Student: Which surface of the target does this nanobody cover?

Tutor: It covers a helical face and the edge of a neighbouring strand on small ribosomal subunit protein eS17 from the DPANN group. All structures and binding outcomes here are computed, not measured.

Student: The target sequence is: MGRIKTDMVKRVSIQLVETHPEKFSRNFERNKEALKGLAEVRSKKLRNVIAGYSVRLKRQSEEGTKSRRKKL

The starting nanobody is: QVQLQESGGGLVQPGGSLRLSCAASGDRVSNILVGWYRQSPGKQRELVATILDIAIITHVYSVKGRFTISRENAKNAWYLQMNSLKPEDTGVYYCHAYDSGGRESWGQGTQVTVSS

A model of the two together, with the target as the first chain:
């Protein structure tokens, strides 16, 4: 359990968001709830890492779009 | 570089069961993300289930409750137990692995046919 690399947990998060883009948002608690239907995760710590990283992924995607409109 | 070999496919009636196996050789890392994908006739290859060690398991909704992905403890073998099989589960099933460096490996595939 404690030997699972963060890079691999991030990869799981990427896969989940790519597979179910409509299930994830920039809201941490909403993403934690979505995970209950999509994944079996053995620890609360790992679940929180996945949910937190999924928020980051959605923020980056949405901010990329806003960047194109950007700045003045 | 992980080399993967699937087995366990076959012809089965609706409602039946099959167990697919994936054996890995070469580089056997403890932190690889293993998954099963399938490709049905006329469709693109799609994710079915993944497992990271024994700590994280994911499934797509269409197979949730019917398919179980697992790892043989202390071995380079992974399984997909498929229960309550339906004709729409027909396809070629591929074992897939990501390593920590992002390198992907695919098996050659095993045919699953669910038909009366």
């Amino acid at each position: 359990m404690g030997r699972i690399k963060t890079d691999m947990v991030k990869r799981v998060s990427i896969q989940l968001v790519e597979t179910h883009p409509e299930k994830f948002s920039r809201n941490f608690e909403r993403n934690k709830e979505a995970l209950k239907g999509l994944a079996e995760v053995r620890s609360k710590k790992l679940r929180n890492v996945i949910a937190g990283y999924s928020v980051r992924l959605k923020r980056q995607s949405e901010e990329g779009t806003k960047s194109r409109r950007k700045k003045l | 570089q992980v080399q993967l070999q699937e087995s366990g496919g076959g012809l089965v009636q609706p409602g039946g069961s099959l167990r697919l196996s994936c054996a890995a050789s070469g580089d056997r890392v403890s932190n690889i993300l293993v998954g099963w994908y399938r490709q049905s006739p006329g469709k693109q290859r799609e994710l079915v289930a993944t497992i990271l060690d024994i700590a994280i398991i994911t499934h797509v909704y269409s197979v949730k409750g019917r398919f179980t992905i697992s790892r043989e403890n202390a071995k380079n073998a992974w399984y997909l137990q498929m229960n309550s099989l339906k004709p729409e589960d027909t396809g070629v099933y591929y074992c897939h692995a990501y390593d920590s460096g992002g390198r992907e490996s695919w098996g050659q595939g095993t045919q699953v046919t669910v038909s009366s």

Numbering runs sequentially along each chain, without an antibody scheme. Each round alters the parent sequence, the best binder so far.

The first makes L33->E and D99->T. Binder L33 in CDR1 rests on target V12, and D99 in CDR3 grazes target M8 and R11. Would ordering this give me a better binder?

Tutor: No, a far worse one is predicted. No reliable pose emerges, so contacts cannot say which replacement matters.

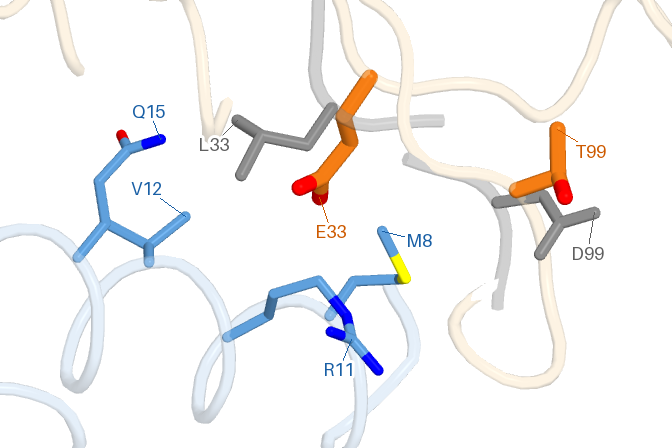
L33->E and D99->T are overlaid on the parent's pose near target M8, R11 and V12, with old side chains gray, new ones orange and target residues blue. Throughout, dashed lines are the polar contacts of just the one model drawn; a bond that most other predictions lack is treated as absent in the text.

Student: Next come L33->I and D53->Y. Binder L33 touches target V12, and D53 in CDR2 touches target I4. Is this a weaker or stronger partner?

Tutor: Far weaker, by prediction. It has no dependable placement, and the two effects cannot be separated.

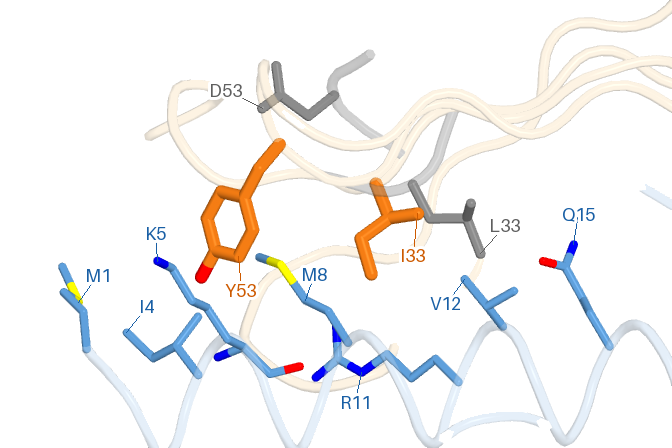
L33->I and D53->Y appear with target I4, M8 and V12.

Student: Binder Y98 in CDR3 lies against target R11. Does Y98->F weaken or strengthen the grip?

Tutor: Neither, the predicted grip is essentially unchanged, and the parent sequence stays. Phenylalanine still meets target R11, suggesting the ring suffices here without its hydroxyl.

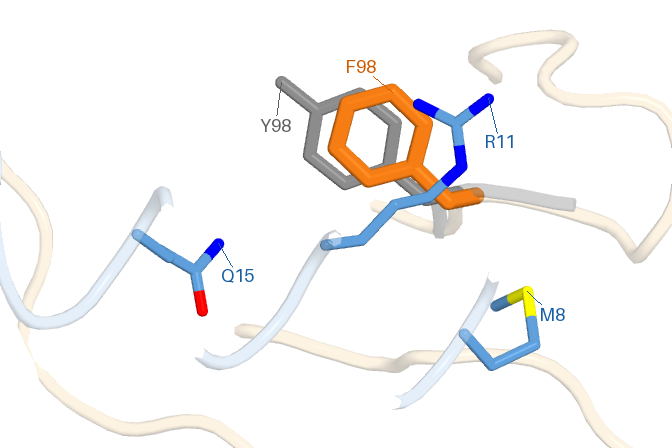
Y98->F appears with target M8, R11 and Q15.

Student: Binder I57 in CDR2 pairs backbone to backbone with target E40. Is I57->T worse at binding than the parent sequence?

Tutor: No, it is predicted to be better, and it becomes the parent sequence. Threonine keeps the pairing and adds a side-chain hydrogen bond to target E40. A small hydroxyl group probably suits this polar strand edge.

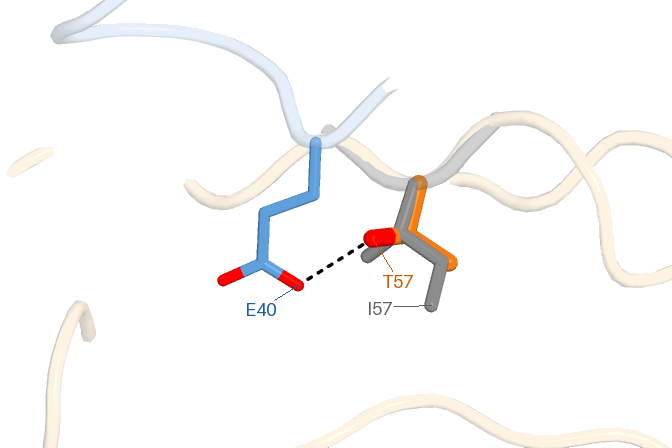
I57->T is shown beside target E40.

Student: Binder L52 in CDR2 nestles among target I4, M8, V9 and V12. Is L52->M affinity-enhancing, reducing or neutral?

Tutor: Sharply affinity-reducing, as modelled. Methionine retains only target M8 and V9, and binder I54 loses a backbone hydrogen bond to target R42. A flexible, unbranched chain may fill this hydrophobic patch less well.

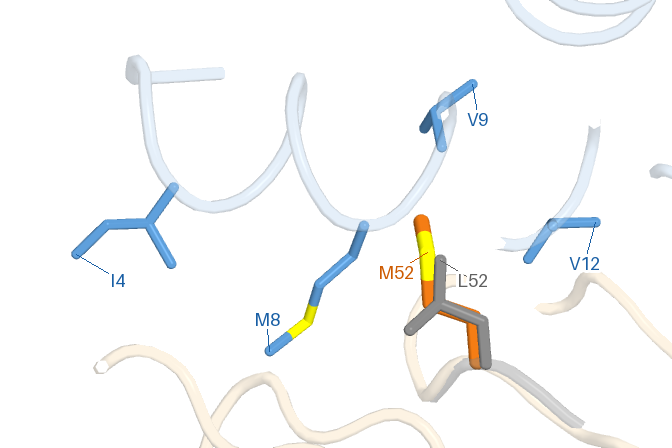
L52->M appears among target I4, M8, V9 and V12.

Student: In CDR2, binder T50 now just brushes target Q15, while A55 pairs with the backbone of target R42. Would T50->M with A55->P give me a better binder?

Tutor: No, a much worse one is expected, in a different pose. Binder M50 meets target V12, Q15 and L16, but P55 holds no lasting contact. Proline lacks an amide hydrogen and may disrupt strand pairing, though its effect is not isolated.

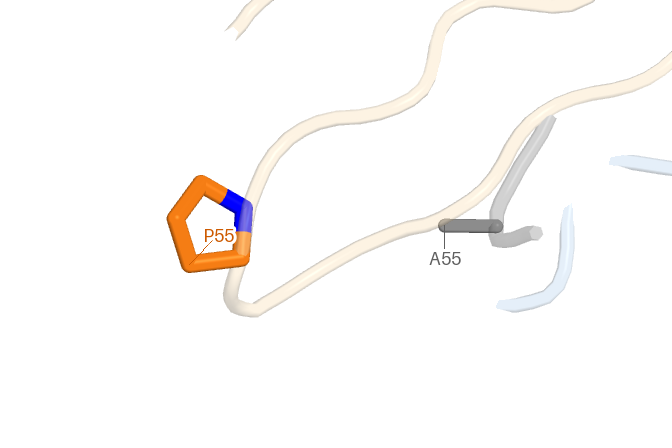
A55->P is shown with the parent overlaid on the variant's pose.

Student: Binder N31 in CDR1 hydrogen-bonds to the backbone of target R3 and K5, and T50 skims target Q15. Do N31->L and T50->P make a weaker or stronger partner?

Tutor: Much weaker, the prediction suggests, with no trustworthy pose. Leucine cannot make those side-chain bonds, and proline may distort the binder's backbone; either could contribute.

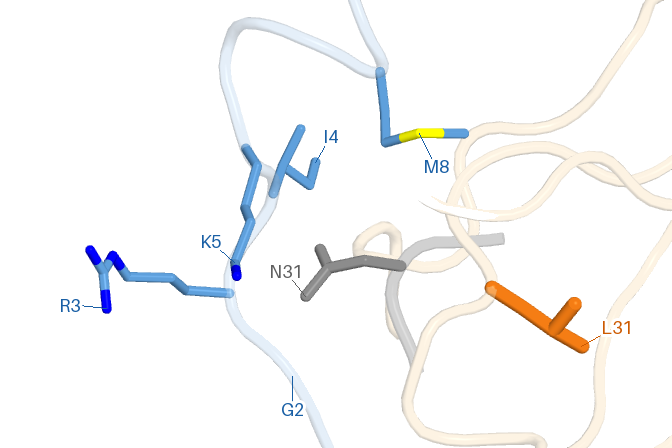
N31->L is overlaid on the parent's pose near target R3, I4 and K5.

Student: Binder T57 bonds to target E40 through both backbone and side chain. Does T57->Y loosen or tighten the grip?

Tutor: It greatly loosens the predicted grip, leaving the placement uncertain. Since isoleucine and threonine both fit, the ring may be too bulky.

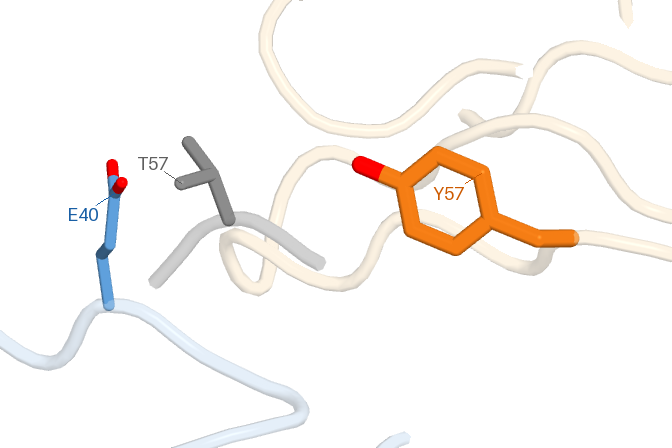
T57->Y is overlaid on the parent's pose beside target E40.

Student: Binder I54 in CDR2 hydrogen-bonds through its backbone to target R42. Does I54->V bind worse than the parent sequence?

Tutor: No, it is computed to be equivalent, and is not kept. Valine only grazes target R42, while binder framework residue L47 picks up target T19. Slightly less bulk seems tolerable.

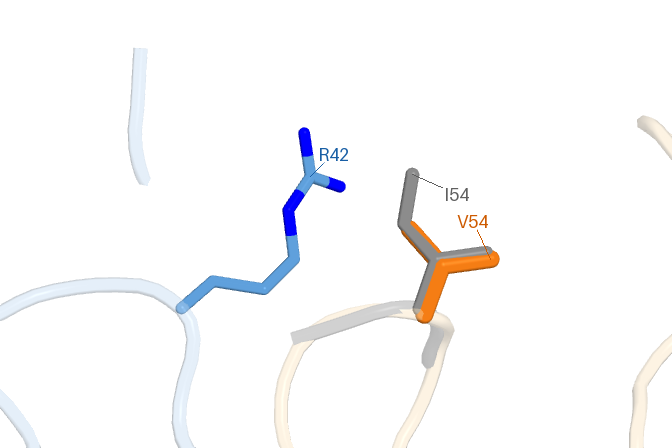
I54->V is shown beside target R42.

Student: Binder N31 bonds to target R3 and K5, and L52 covers the hydrophobic patch. How would you categorise N31->S with L52->G?

Tutor: Strongly affinity-reducing, by prediction. The pose shifts, serine has no stable contact, and glycine scarcely reaches target M8. Both lost hydrogen bonds and lost packing are plausible causes.

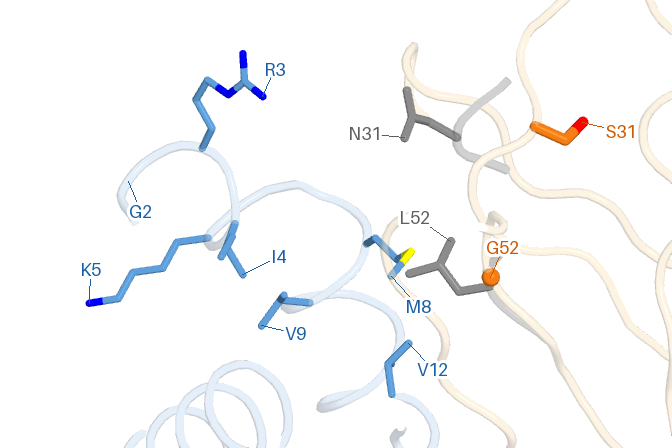
N31->S and L52->G appear with target R3, K5, M8 and V12.

Student: Now take L52->F and A55->E. Binder L52 sits on that same patch, and A55 pairs with target R42. Would ordering this give me a better binder?

Tutor: Yes, a better one is predicted, and both replacements enter the parent sequence. Binder F52 lies against target K5 and M8. Binder E55 keeps the backbone pairing, forms a salt bridge with target K5 and touches target L46. Binder H59 also gains hydrogen bonds to the backbone of target G37 and L38. Aromatic packing and charge pairing may both help, but neither is isolated.

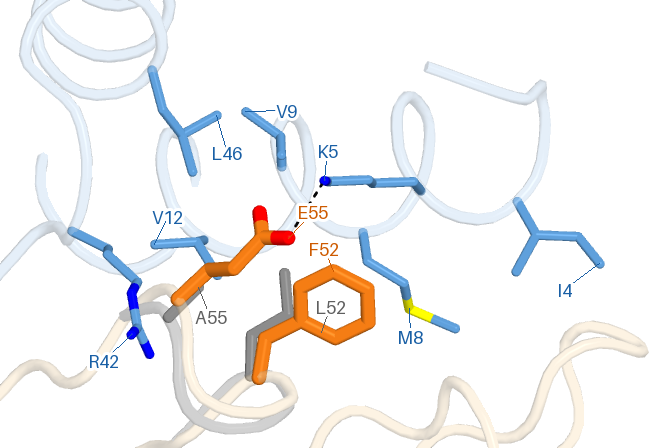
L52->F and A55->E appear with target K5, M8, R42 and L46.

Student: Binder D53 now has no persistent target contact. Is D53->S a weaker or stronger partner?

Tutor: Weaker, as modelled. Serine makes none either, and binder H59 loses contacts with target G37 and L38. Local contacts don't explain this; aspartate might support the loop's shape.

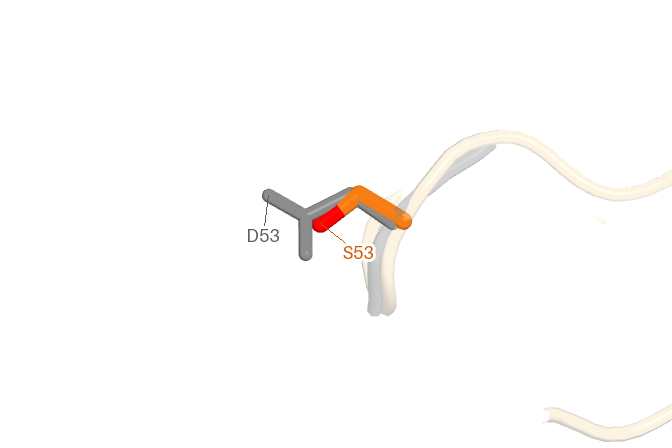
D53->S is shown with no target residue close enough to draw.

Student: Binder L33 touches target M8 and V12, and T58 in CDR2 touches target L16 and A39. Do L33->N and T58->D weaken or strengthen the grip?

Tutor: They weaken it severely in the prediction, which yields no convincing pose. Burying a charge beside target L16 could be costly, though the asparagine may also matter.

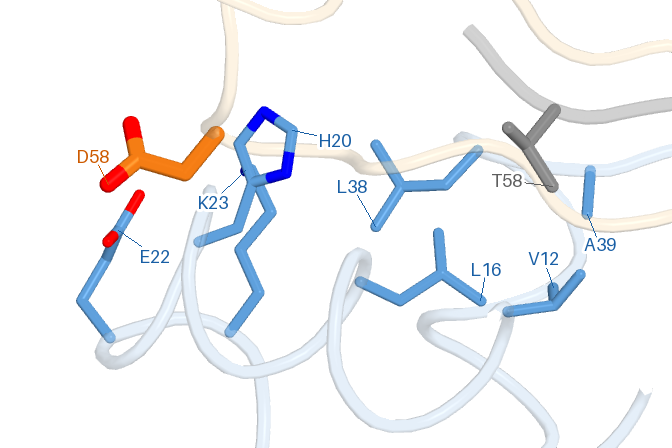
T58->D is overlaid on the parent's pose near target L16, L38 and A39.

Student: With binder L33 on target M8 and V12, and D99 brushing target M8, is L33->F plus D99->N worse at binding than the parent sequence?

Tutor: Yes, it is expected to be far worse. Binder F33 meets target R11 instead, N99 has no regular partner, and framework Y37 loses its hydrogen bond to target Q15. The ring may crowd this face, but the paired replacement leaves that uncertain.

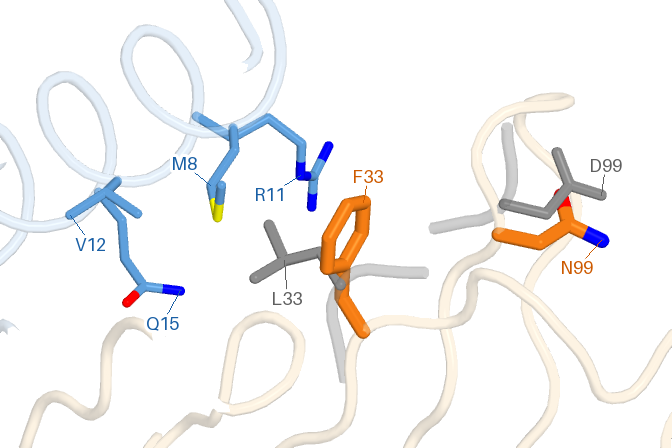
L33->F and D99->N appear with target M8, R11, V12 and Q15.

Student: Binder T50 grazes target Q15, and F52 covers target K5 and M8. Categorise the effect of T50->L with F52->L.

Tutor: Affinity-reducing, as computed. Binder L50 meets target Q15 and L52 meets target I4 and M8, but H59 loses its bonds to target G37 and L38. Either replacement might loosen that end of the interface.

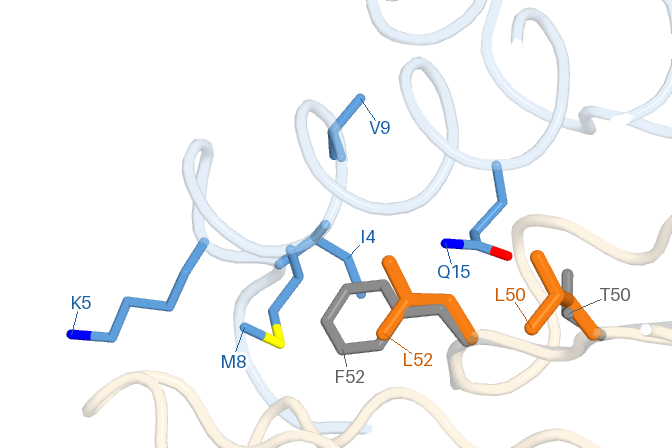
T50->L and F52->L appear with target I4, K5, M8 and Q15.

Student: Binder L33 contacts target M8 and V12, while Y98 contacts target M8 and R11. Would L33->Y with Y98->K give me a better binder?

Tutor: No, a far worse one is predicted. Neither new residue holds a contact, and binder Y37 again loses target Q15. Tyrosine may be too large at 33, and lysine may be repelled by target R11.

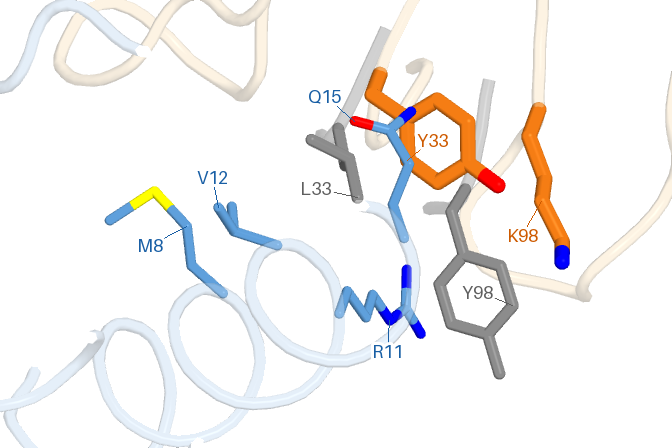
L33->Y and Y98->K appear with target M8, R11, V12 and Q15.

Student: Binder I54 leans on target R42, and D99 skims target M8. Do I54->E and D99->T make a weaker or stronger partner?

Tutor: Stronger, the prediction suggests, and both join the parent sequence. Binder E54 hydrogen-bonds through its backbone to target R42, T99 still only skims target M8, and F52 gains target V9. Glutamate may suit the nearby positive charge, but no salt bridge from it appears, and the credit cannot be divided.

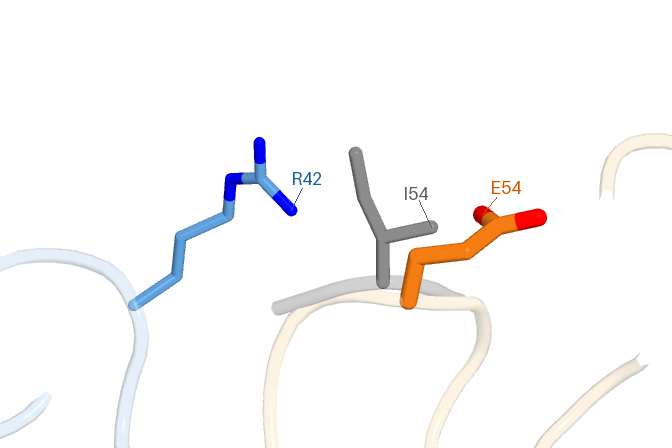
I54->E is shown beside target R42.

Student: Binder I56 in CDR2 tucks against target V41 and I50. Does I56->Y weaken or strengthen the grip?

Tutor: It weakens the modelled grip greatly. The binder adopts another pose, with tyrosine on target K5, M8 and L46. The original hydrophobic recess is probably too small for the ring.

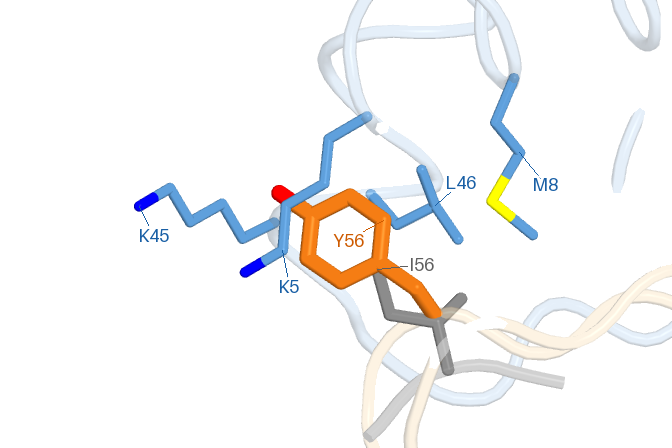
I56->Y appears near target K5, M8 and L46, with the parent overlaid on the variant's pose.

Student: Binder L33 now touches target R11 and V12, and I56 touches target V41 and I50. Is L33->E with I56->V worse at binding than the parent sequence?

Tutor: No, it is predicted to be equivalent, so the parent sequence stays. Binder E33 forms a salt bridge with target R11, and V56 contacts target M8, V12, V41 and L46. The charge pair may offset lost packing. This variant carries both E33 and T99, which fare so poorly in the first round, so their effect seems to depend on the surrounding interface.

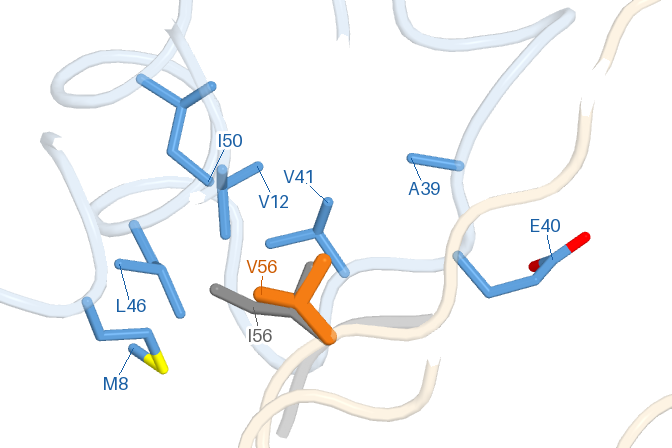
I56->V appears with target M8, V12, V41, L46 and I50.

Student: Which design is best overall?

Tutor: The one carrying L52->F, I54->E, A55->E, I57->T and D99->T. It has a confidently modelled interface and is predicted to bind far better than the start.

Its sequence is: QVQLQESGGGLVQPGGSLRLSCAASGDRVSNILVGWYRQSPGKQRELVATIFDEEITTHVYSVKGRFTISRENAKNAWYLQMNSLKPEDTGVYYCHAYTSGGRESWGQGTQVTVSS

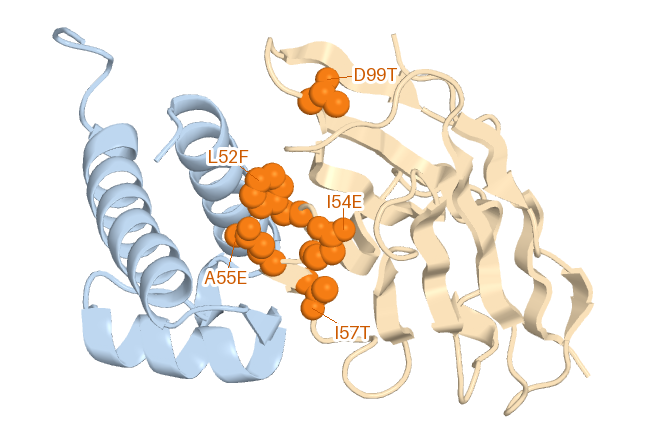
The whole final complex shows the target in pale blue and the binder in pale orange, with side chains that differ from the start as orange spheres.

Student: What does this target want from a binder?

Tutor: The predictions favor a CDR2 whose backbone at 55, 57 and 59 pairs with target R42, E40 and L38. They favor threonine at 57, although its side-chain bond is not evident in the final model. Hydrophobic packing comes from phenylalanine at binder 52 and a compact branched residue at 56. Glutamates at binder 54 and 55 appear to suit target R42 and K5, though each arrives with another replacement, and aspartate is preferred to serine at 53.

Around that core, the predictions favor keeping binder N31 and T58, an aromatic ring at 98 against target R11, and leucine at 33, where glutamate is tolerated only in context. They disfavor tyrosine at binder 56 or 57 and methionine at 52. Paired replacements also caution, less certainly, against proline at 50 or 55, glycine at 52, rings at 33, aspartate at 58 and lysine at 98.